# A minibinder against a head decoration protein

A phenylalanine on a strand of the target sits at the centre of this site, with side chains from all three binder helices gathered around it. The target is a head decoration protein from a Candidatus Aminicenantes bacterium, and the binder is a 73-residue minibinder. All structures and binding effects here are computed; none is measured.

Target sequence: MAVQEITVGKLEGLVAIPIRNGPEDASQTWERGSILIPDLATGEIQEAGNEPVADIIGIATAAASTTTGTDTLYVPADVSGVVFEGNIGTSISAGDIAAVDLFEDYPMTLTGTEWFVDKTDNTNPSVRVVGFKDAIGTTNGRVYFVFIKDALLMNTT

Starting binder sequence: LSSDLTPEEFKEKLAVVEAPFGDSDLLDPNKSYEENFKALWDYNDKRYLSGLSDEQREQKYAKLRKHFDEDLQ

Predicted starting complex, target first:
């Protein structure tokens, strides 16, 4: 399967994809579907580093503008009913969907510009596999996932 | 059913549990804790887990039970 960006895989109990916004941080080059965190010093939005474990706010709806302060639209990671989809593996051609992956917590690995649900590592998880879009056995197959509570930026009401 | 949940709290927590997995009507707040867990398990087992050994299925059952309990606390 071709490796693709993280997308909304399905909505459960929602009529539209929720969108939030915030200003783009300096020096950003993220691609569509990239995992986003805040720069807590500035309040601006930056791409997460590899295997983020905290402060995740969502996924980018477009590539970074490369202009600081540009309004960034993202799908929030903390809204019940938003289920994401992404490629399982560590890199292109590395990792197949297995039925045993269901309900497992895995890190998200950034390899080059591509984000993967990394089933080879369980030390710093940020997502939970809740289903499969592609058939079991598919190399780099698309899985359905949600972000685990510990990886999210603390939700304030 | 956790002994400390009101019917309203149980309903709210079940909606959160159901959201990643199923369509509306998978879980029912008028049914017991165990009836809801069985519905959630049967849904996933039928959809994804038929190829696993009995031991592997028991491991997934235990994992889902753990997550279900955590979500209902």
């Amino acid at each position: 399967m071709a490796v693709q960006e993280i997308t909304v895989g399905k909505l459960e109990g929602l009529v539209a994809i929720p969108i939030r916004n915030g200003p783009e941080d300096a020096s950003q080059t993220w691609e569509r579907g990239s995992i986003l965190i805040p720069d807590l010093a500035t309040g601006e939005i930056q791409e997460a580093g590899n295997e983020p474990v905290a402060d995740i706010i969502g996924i980018a709806t477009a590539a970074a503008s490369t202009t600081t302060g540009t309004d960034t639209l993202y799908v929030p990671a903390d809204v019940s009913g938003v289920v994401f989809e992404g490629n399982i593996g560590t890199s292109i051609s590395a990792g197949d969907i297995a039925a045993v992956d269901l309900f497992e917590d895995y890190p998200m690995t950034l390899t080059g510009t591509e984000w993967f649900v990394d089933k080879t590592d369980n030390t710093n998880p940020s997502v939970r596999v809740v289903g499969f879009k592609d058939a079991i056995g598919t190399t780099n197959g698309r899985v359905y996932f949600v972000f685990i509570k510990d990886a999210l930026l603390m939700n304030t009401t | 059913l956790s002994s400390d949940l009101t019917p309203e709290e149980f309903k709210e927590k079940l909606a959160v549990v159901e959201a990643p997995f199923g369509d509306s009507d998978l879980l029912d707040p008028n049914k017991s804790y165990e009836e809801n867990f069985k519905a959630l398990w049967d849904y996933n087992d039928k959809r994804y887990l038929s190829g696993l050994s009995d031991e592997q299925r028991e491991q997934k059952y235990a994992k889902l039970r753990k997550h279900f309990d955590e979500d209902l606390q």

The central residue is target Phe103, initially contacted by binder Phe21, Asn44, Lys60, Lys63, Leu64 and His67. Each mutant is made from, and compared with, the best design so far, called the template.

## Helix 3 and the surface around target Phe103

Checked in silico, p.His67Trp looks like a downgrade in binding. Binder His67, on helix 3, rests against target Phe103 and Arg128. Tryptophan keeps both partners and reaches target Val130, but binder Phe21 loses that same valine and binder Asn44 loses target Leu102. The larger ring may be competing with a neighbour for the same surface. The template stays as it is.

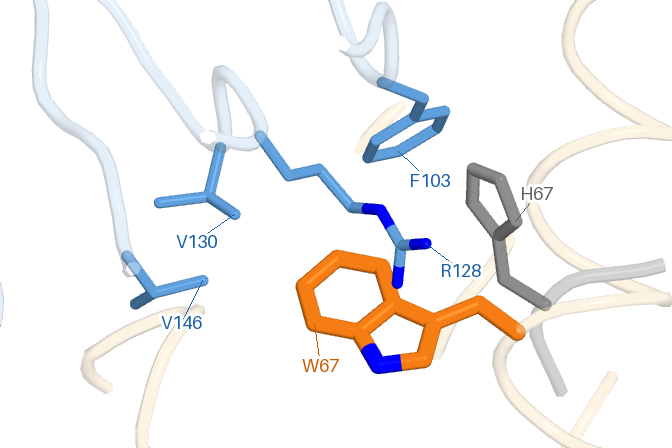
The p.His67Trp mutation, with the old side chain in gray, the new one in orange, and target Phe103, Arg128, Val130 and Val146 in blue. The close-ups each come from a single predicted structure, whose polar contacts are dashed; the text counts only contacts that most of the models share.

What p.His67Tyr does to predicted binding is strengthen it. Tyrosine preserves the packing against target Phe103 and Arg128 and adds hydrogen bonds to the Phe103 backbone and to Arg128. Elsewhere, binder Phe21 reaches target Arg128 and binder Ser24 hydrogen-bonds to target Glu12, while binder Asn44 loses target Leu102. A ring tipped with a hydroxyl seems well matched to this partly nonpolar, partly polar patch. This mutant becomes the template.

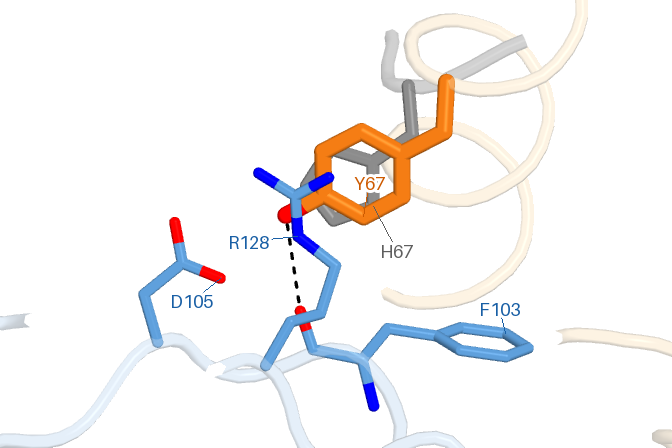
The p.His67Tyr mutation beside target Phe103, Asp105 and Arg128.

The model estimates that p.Lys60Gln greatly diminishes binding. Binder Lys60, also on helix 3, lies along target Val100, Leu102 and Phe103, hydrogen-bonds to the backbones of Val100 and Leu102, and forms a salt bridge with target Glu104. Glutamine retains only the bond to Leu102, and the contacts just gained by binder Phe21 and Ser24 disappear. Lysine's long chain and positive tip probably both matter, and the shorter, neutral amide replaces neither.

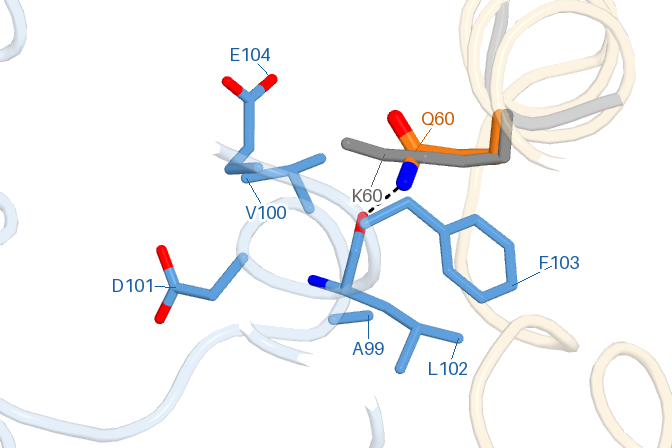
The p.Lys60Gln mutation against the target stretch from Ala99 to Glu104.

The next change is p.Leu64Val, and the binder's predicted hold on the target is much looser. Both side chains touch target Phe103 from helix 3, but the surrounding contacts rearrange. Among the changes, binder Pro20 and Tyr67 gain hydrogen bonds to target Lys10 and Asp105 respectively, while binder Phe21 loses target Arg128 and binder Ser24 loses target Glu12. These exchanges do not clearly explain so large a drop. Valine is shorter and less favourable in helices, so it may support the central ring less well.

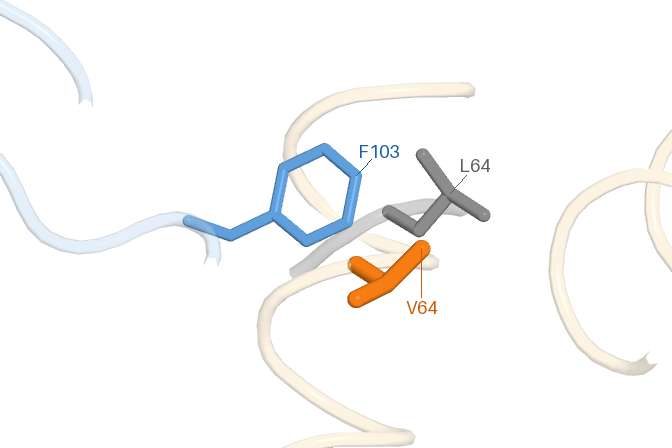
The p.Leu64Val mutation next to target Phe103.

Compared with the template, p.Tyr67Phe produces far looser binding in the model. The ring still sits against target Phe103 and Arg128, but removing the hydroxyl removes the hydrogen bonds to both. Binder Phe21 also parts from target Arg128, and binder Ser24 from target Glu12. Histidine, tryptophan and phenylalanine all pack here without tyrosine's hydrogen bonds, which points to the hydroxyl as the source of its advantage.

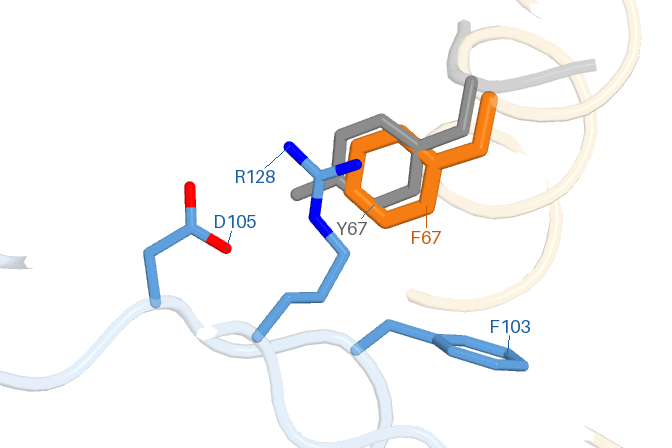
The p.Tyr67Phe mutation with target Phe103, Asp105 and Arg128.

## Along the target from Ala99 to Phe103

One would expect the p.Leu52Phe mutant to bind much more weakly than the template. Binder Leu52 lies in the loop between helices 2 and 3 and touches Ala99 on a short target helix. Phenylalanine touches the same alanine and finds no new partner, while binder Ser24 loses its hydrogen bond to target Glu12 and binder Lys63 its packing against target Glu104. Accommodating a rigid ring here may shift the binder enough to disturb distant contacts.

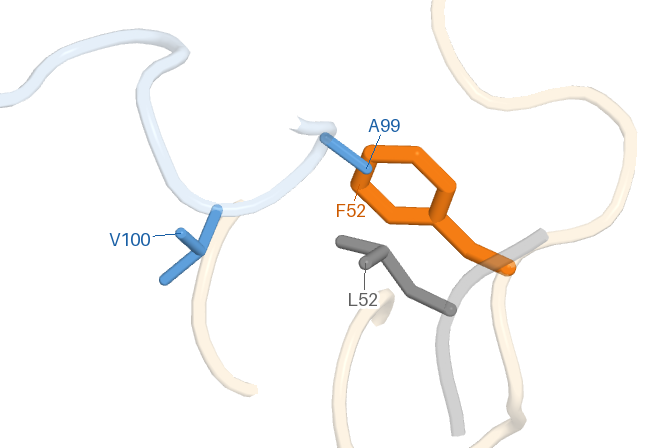
The p.Leu52Phe mutation near target Ala99 and Val100.

In silico, p.Leu64Asp looks like a severe downgrade. The template's leucine lies against target Phe103, whereas the mutant cannot be placed reliably on the target, so its contacts are unknown. A likely cause is the cost of burying a short, negatively charged side chain beside an aromatic ring. Aspartate is also a poor helix former.

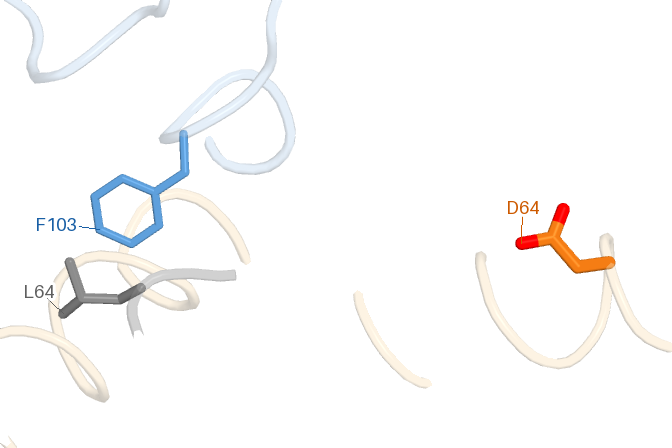
The p.Leu64Asp mutant laid onto the template's pose, beside target Phe103.

What p.Leu52Met does to modelled binding is weaken it. Methionine keeps the loop's contact with target Ala99 and extends to target Val100, so the contacts alone do not account for the result. One possibility is that fixing this flexible side chain in place costs more than the added contact returns. The template keeps Leu52.

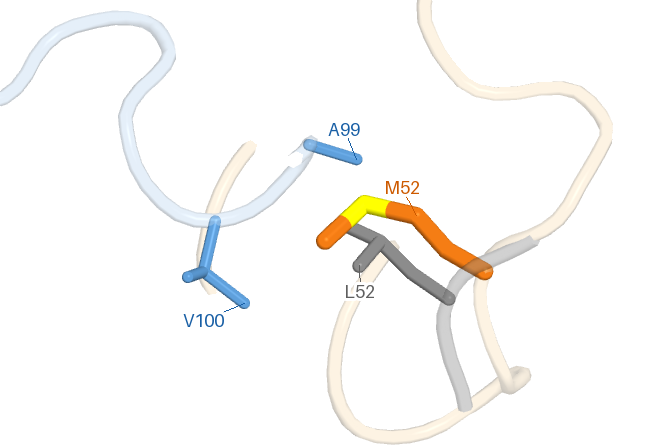
The p.Leu52Met mutation alongside target Ala99 and Val100.

By the model's estimate, p.Asn44Met diminishes binding. Binder Asn44, on helix 2, borders target Phe103. Methionine touches both Phe103 and target Leu102, but binder Phe21 loses its contact with target Arg128. A larger nonpolar side chain may unsettle the binder residues already arranged around the central ring, even though its chemistry seems to suit the surface.

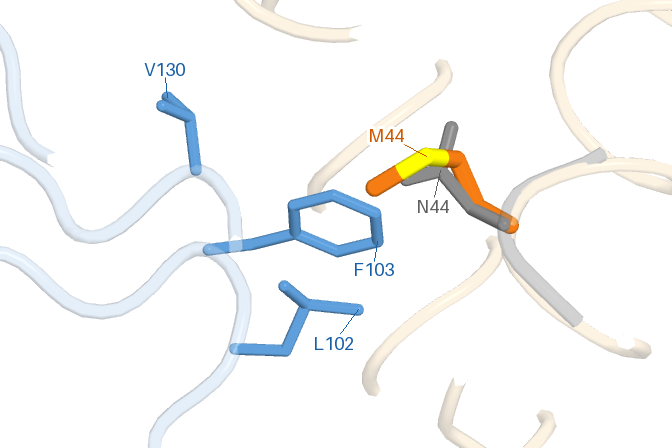
The p.Asn44Met mutation with target Leu102, Phe103 and Val130.

## Helix 1 and the target's valine patch

With p.Pro20Ile, the binder's predicted hold on the target is tighter. Binder Pro20, on helix 1, contacts the target strand residues Val130 and Val146. Isoleucine keeps both, adds target Gly81, and makes a backbone hydrogen bond to target Lys10. Binder Val16 also meets target Ser80, although binder Phe21 and Ser24 give up target Arg128 and Glu12 respectively. Isoleucine's branched shape appears to cover this nonpolar patch more fully, perhaps helped by a backbone freed from proline's ring. This mutant becomes the template, now carrying p.Pro20Ile + p.His67Tyr.

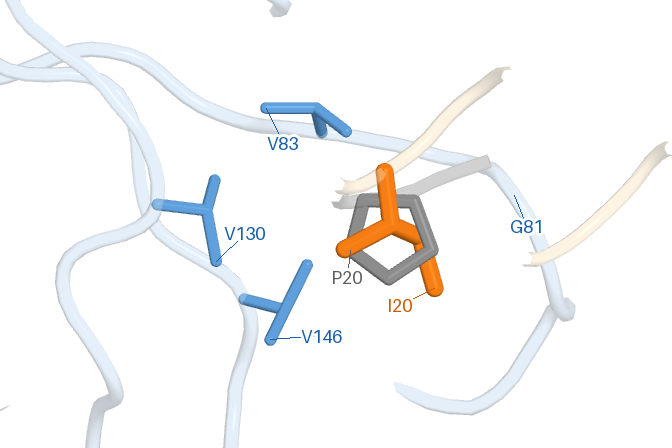
The p.Pro20Ile mutation among target Gly81, Val83, Val130 and Val146.

## Contacts on either side of target Leu102

Set against the new template, p.Leu52Ile produces about equivalent predicted binding. Where leucine rests on target Ala99, isoleucine only grazes Ala99 and Val100, and binder Gln56 comes into contact with target Val100. That gain may offset the lighter touch of the loop. A branched aliphatic side chain of leucine's size seems acceptable here, but the mutation offers no advantage and is not carried forward.

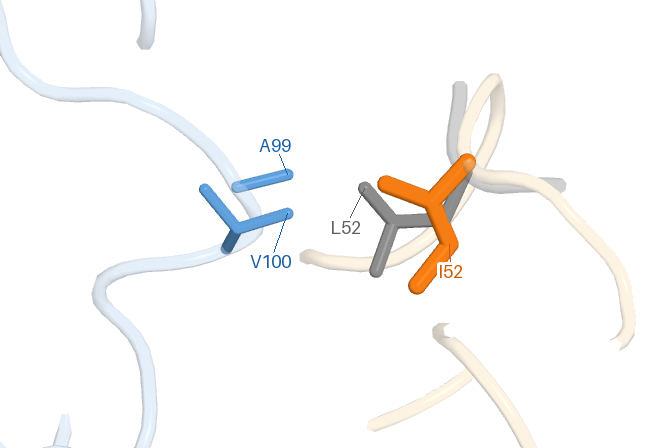
The p.Leu52Ile mutation beside target Ala99 and Val100.

The p.Leu64Ala mutant is expected to bind far more weakly than the template. The leucine that meets target Phe103 shrinks to a methyl group, and no trustworthy arrangement of the complex emerges. Alanine is uncharged and favours helices, so neither charge nor helix propensity can explain every loss at this position. Taken together, valine, aspartate and alanine suggest a need for leucine's nonpolar bulk and reach.

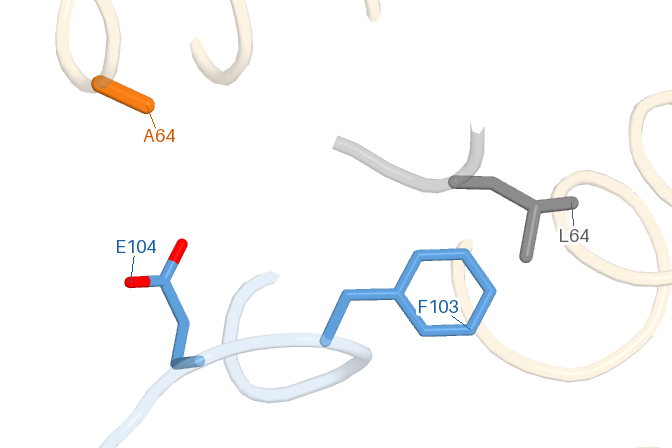
The p.Leu64Ala mutant superimposed on the template's pose, with target Phe103 and Glu104.

Checked computationally, p.Tyr48Arg looks like a major setback for binding. Binder Tyr48, on helix 2, lies across target Leu102, Gly131 and Phe132 and hydrogen-bonds to the Phe132 backbone. The arginine mutant yields no dependable complex to inspect. Glycine leaves the target strand open to a flat ring, and a flexible, charged side chain probably cannot reproduce that fit together with the hydrogen bond.

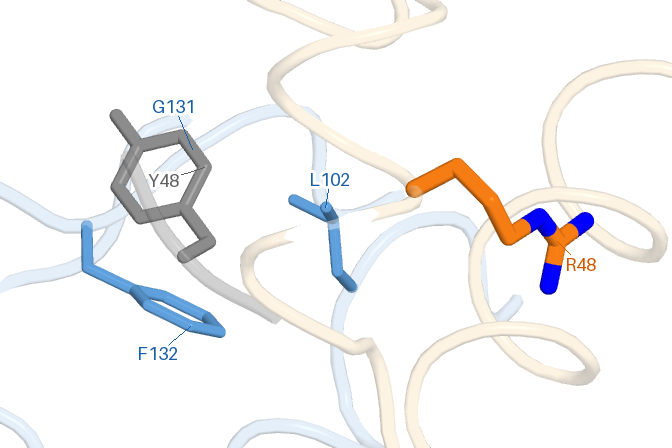
The p.Tyr48Arg mutant laid onto the template's pose, by target Leu102, Gly131 and Phe132.

## The end of helix 1 and the face of helix 2

The model estimates that p.Ile20Leu sharply reduces binding. Of isoleucine's target partners, leucine keeps only Val146, losing Gly81, Val130 and the backbone hydrogen bond to Lys10. Binder Val16 leaves target Ser80, while binder Ala19 picks up target Glu12. The two side chains are isomers, so shape is the likely difference: isoleucine branches next to the backbone, apparently where this patch can use the bulk.

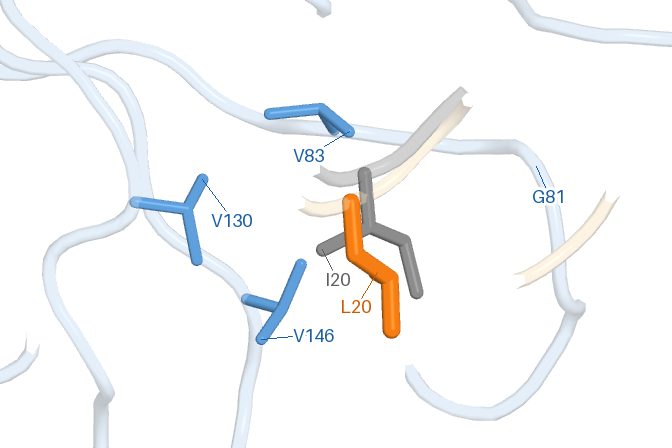
The p.Ile20Leu mutation among target Gly81, Val83, Val130 and Val146.

For p.Gly22Tyr, the computed effect is a much looser hold on the target. Binder Gly22, in the loop after helix 1, makes a backbone hydrogen bond to target Lys10. Tyrosine loses that bond and merely brushes target Glu12. Glycine can adopt backbone angles that other residues find costly, and the loop may need that freedom to face the lysine.

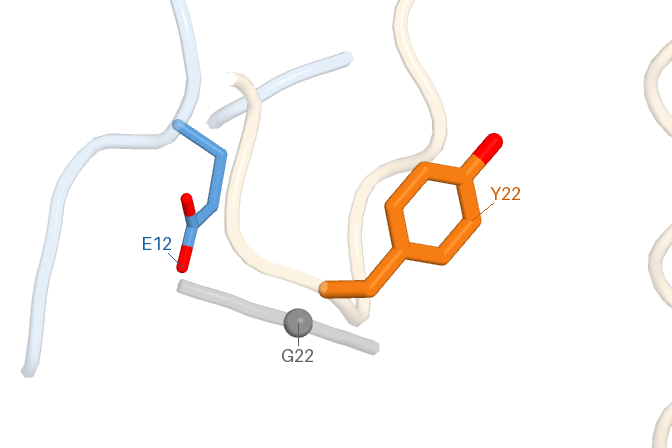
The p.Gly22Tyr mutation near target Glu12.

Relative to the template, p.Asn44Leu produces far looser predicted binding. Leucine touches target Phe103 from helix 2, as asparagine does, and the differences appear on helix 1. Binder Phe21 loses target Phe103 and Val130, and binder Ile20 loses target Val146, with only a contact from binder Ala19 to target Val83 in return. As with methionine, extra nonpolar bulk at position 44 seems to disturb Phe21. The template keeps Asn44.

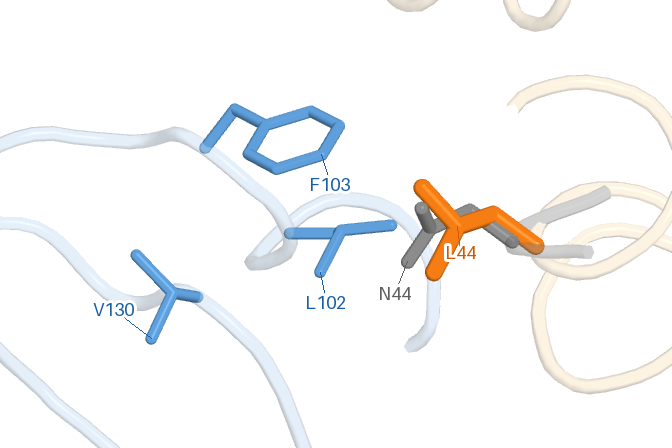
The p.Asn44Leu mutation with target Leu102, Phe103 and Val130.

## The whole interface

The best design overall is p.Pro20Ile + p.His67Tyr. It is predicted to bind far better than the starting design, and its interface is modelled with confidence.

Final binder sequence: LSSDLTPEEFKEKLAVVEAIFGDSDLLDPNKSYEENFKALWDYNDKRYLSGLSDEQREQKYAKLRKYFDEDLQ

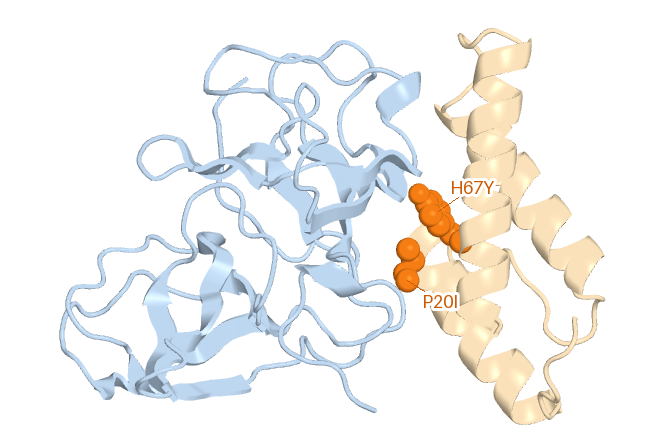
The final complex, with the target in pale blue, the binder in pale orange, and the side chains from p.Pro20Ile + p.His67Tyr as orange spheres.

The predictions favour a binder that surrounds target Phe103 with closely fitted side chains and hydrogen-bonds to the nearby target backbone. On binder helix 3, that means leucine at 64 for nonpolar reach, lysine at 60 for the backbone bonds and the salt bridge to target Glu104, and tyrosine at 67 for its ring and hydroxyl. On helix 2, they favour tyrosine at 48 over target Gly131 and a compact asparagine at 44 that leaves binder Phe21 in place. Around the end of helix 1, they favour isoleucine at 20 on the target's valines and glycine at 22 facing target Lys10. Binder loop position 52 accepts leucine or isoleucine.

The predictions argue against shortening binder Leu64, trading Lys60 for glutamine or Tyr48 for arginine, removing the Tyr67 hydroxyl, and swapping Ile20 for leucine. They also disfavour a bulky residue at 22, larger nonpolar residues at 44, and phenylalanine or methionine at 52. Touching more of this target appears to help only when the side chain's shape fits and the central contacts stay intact.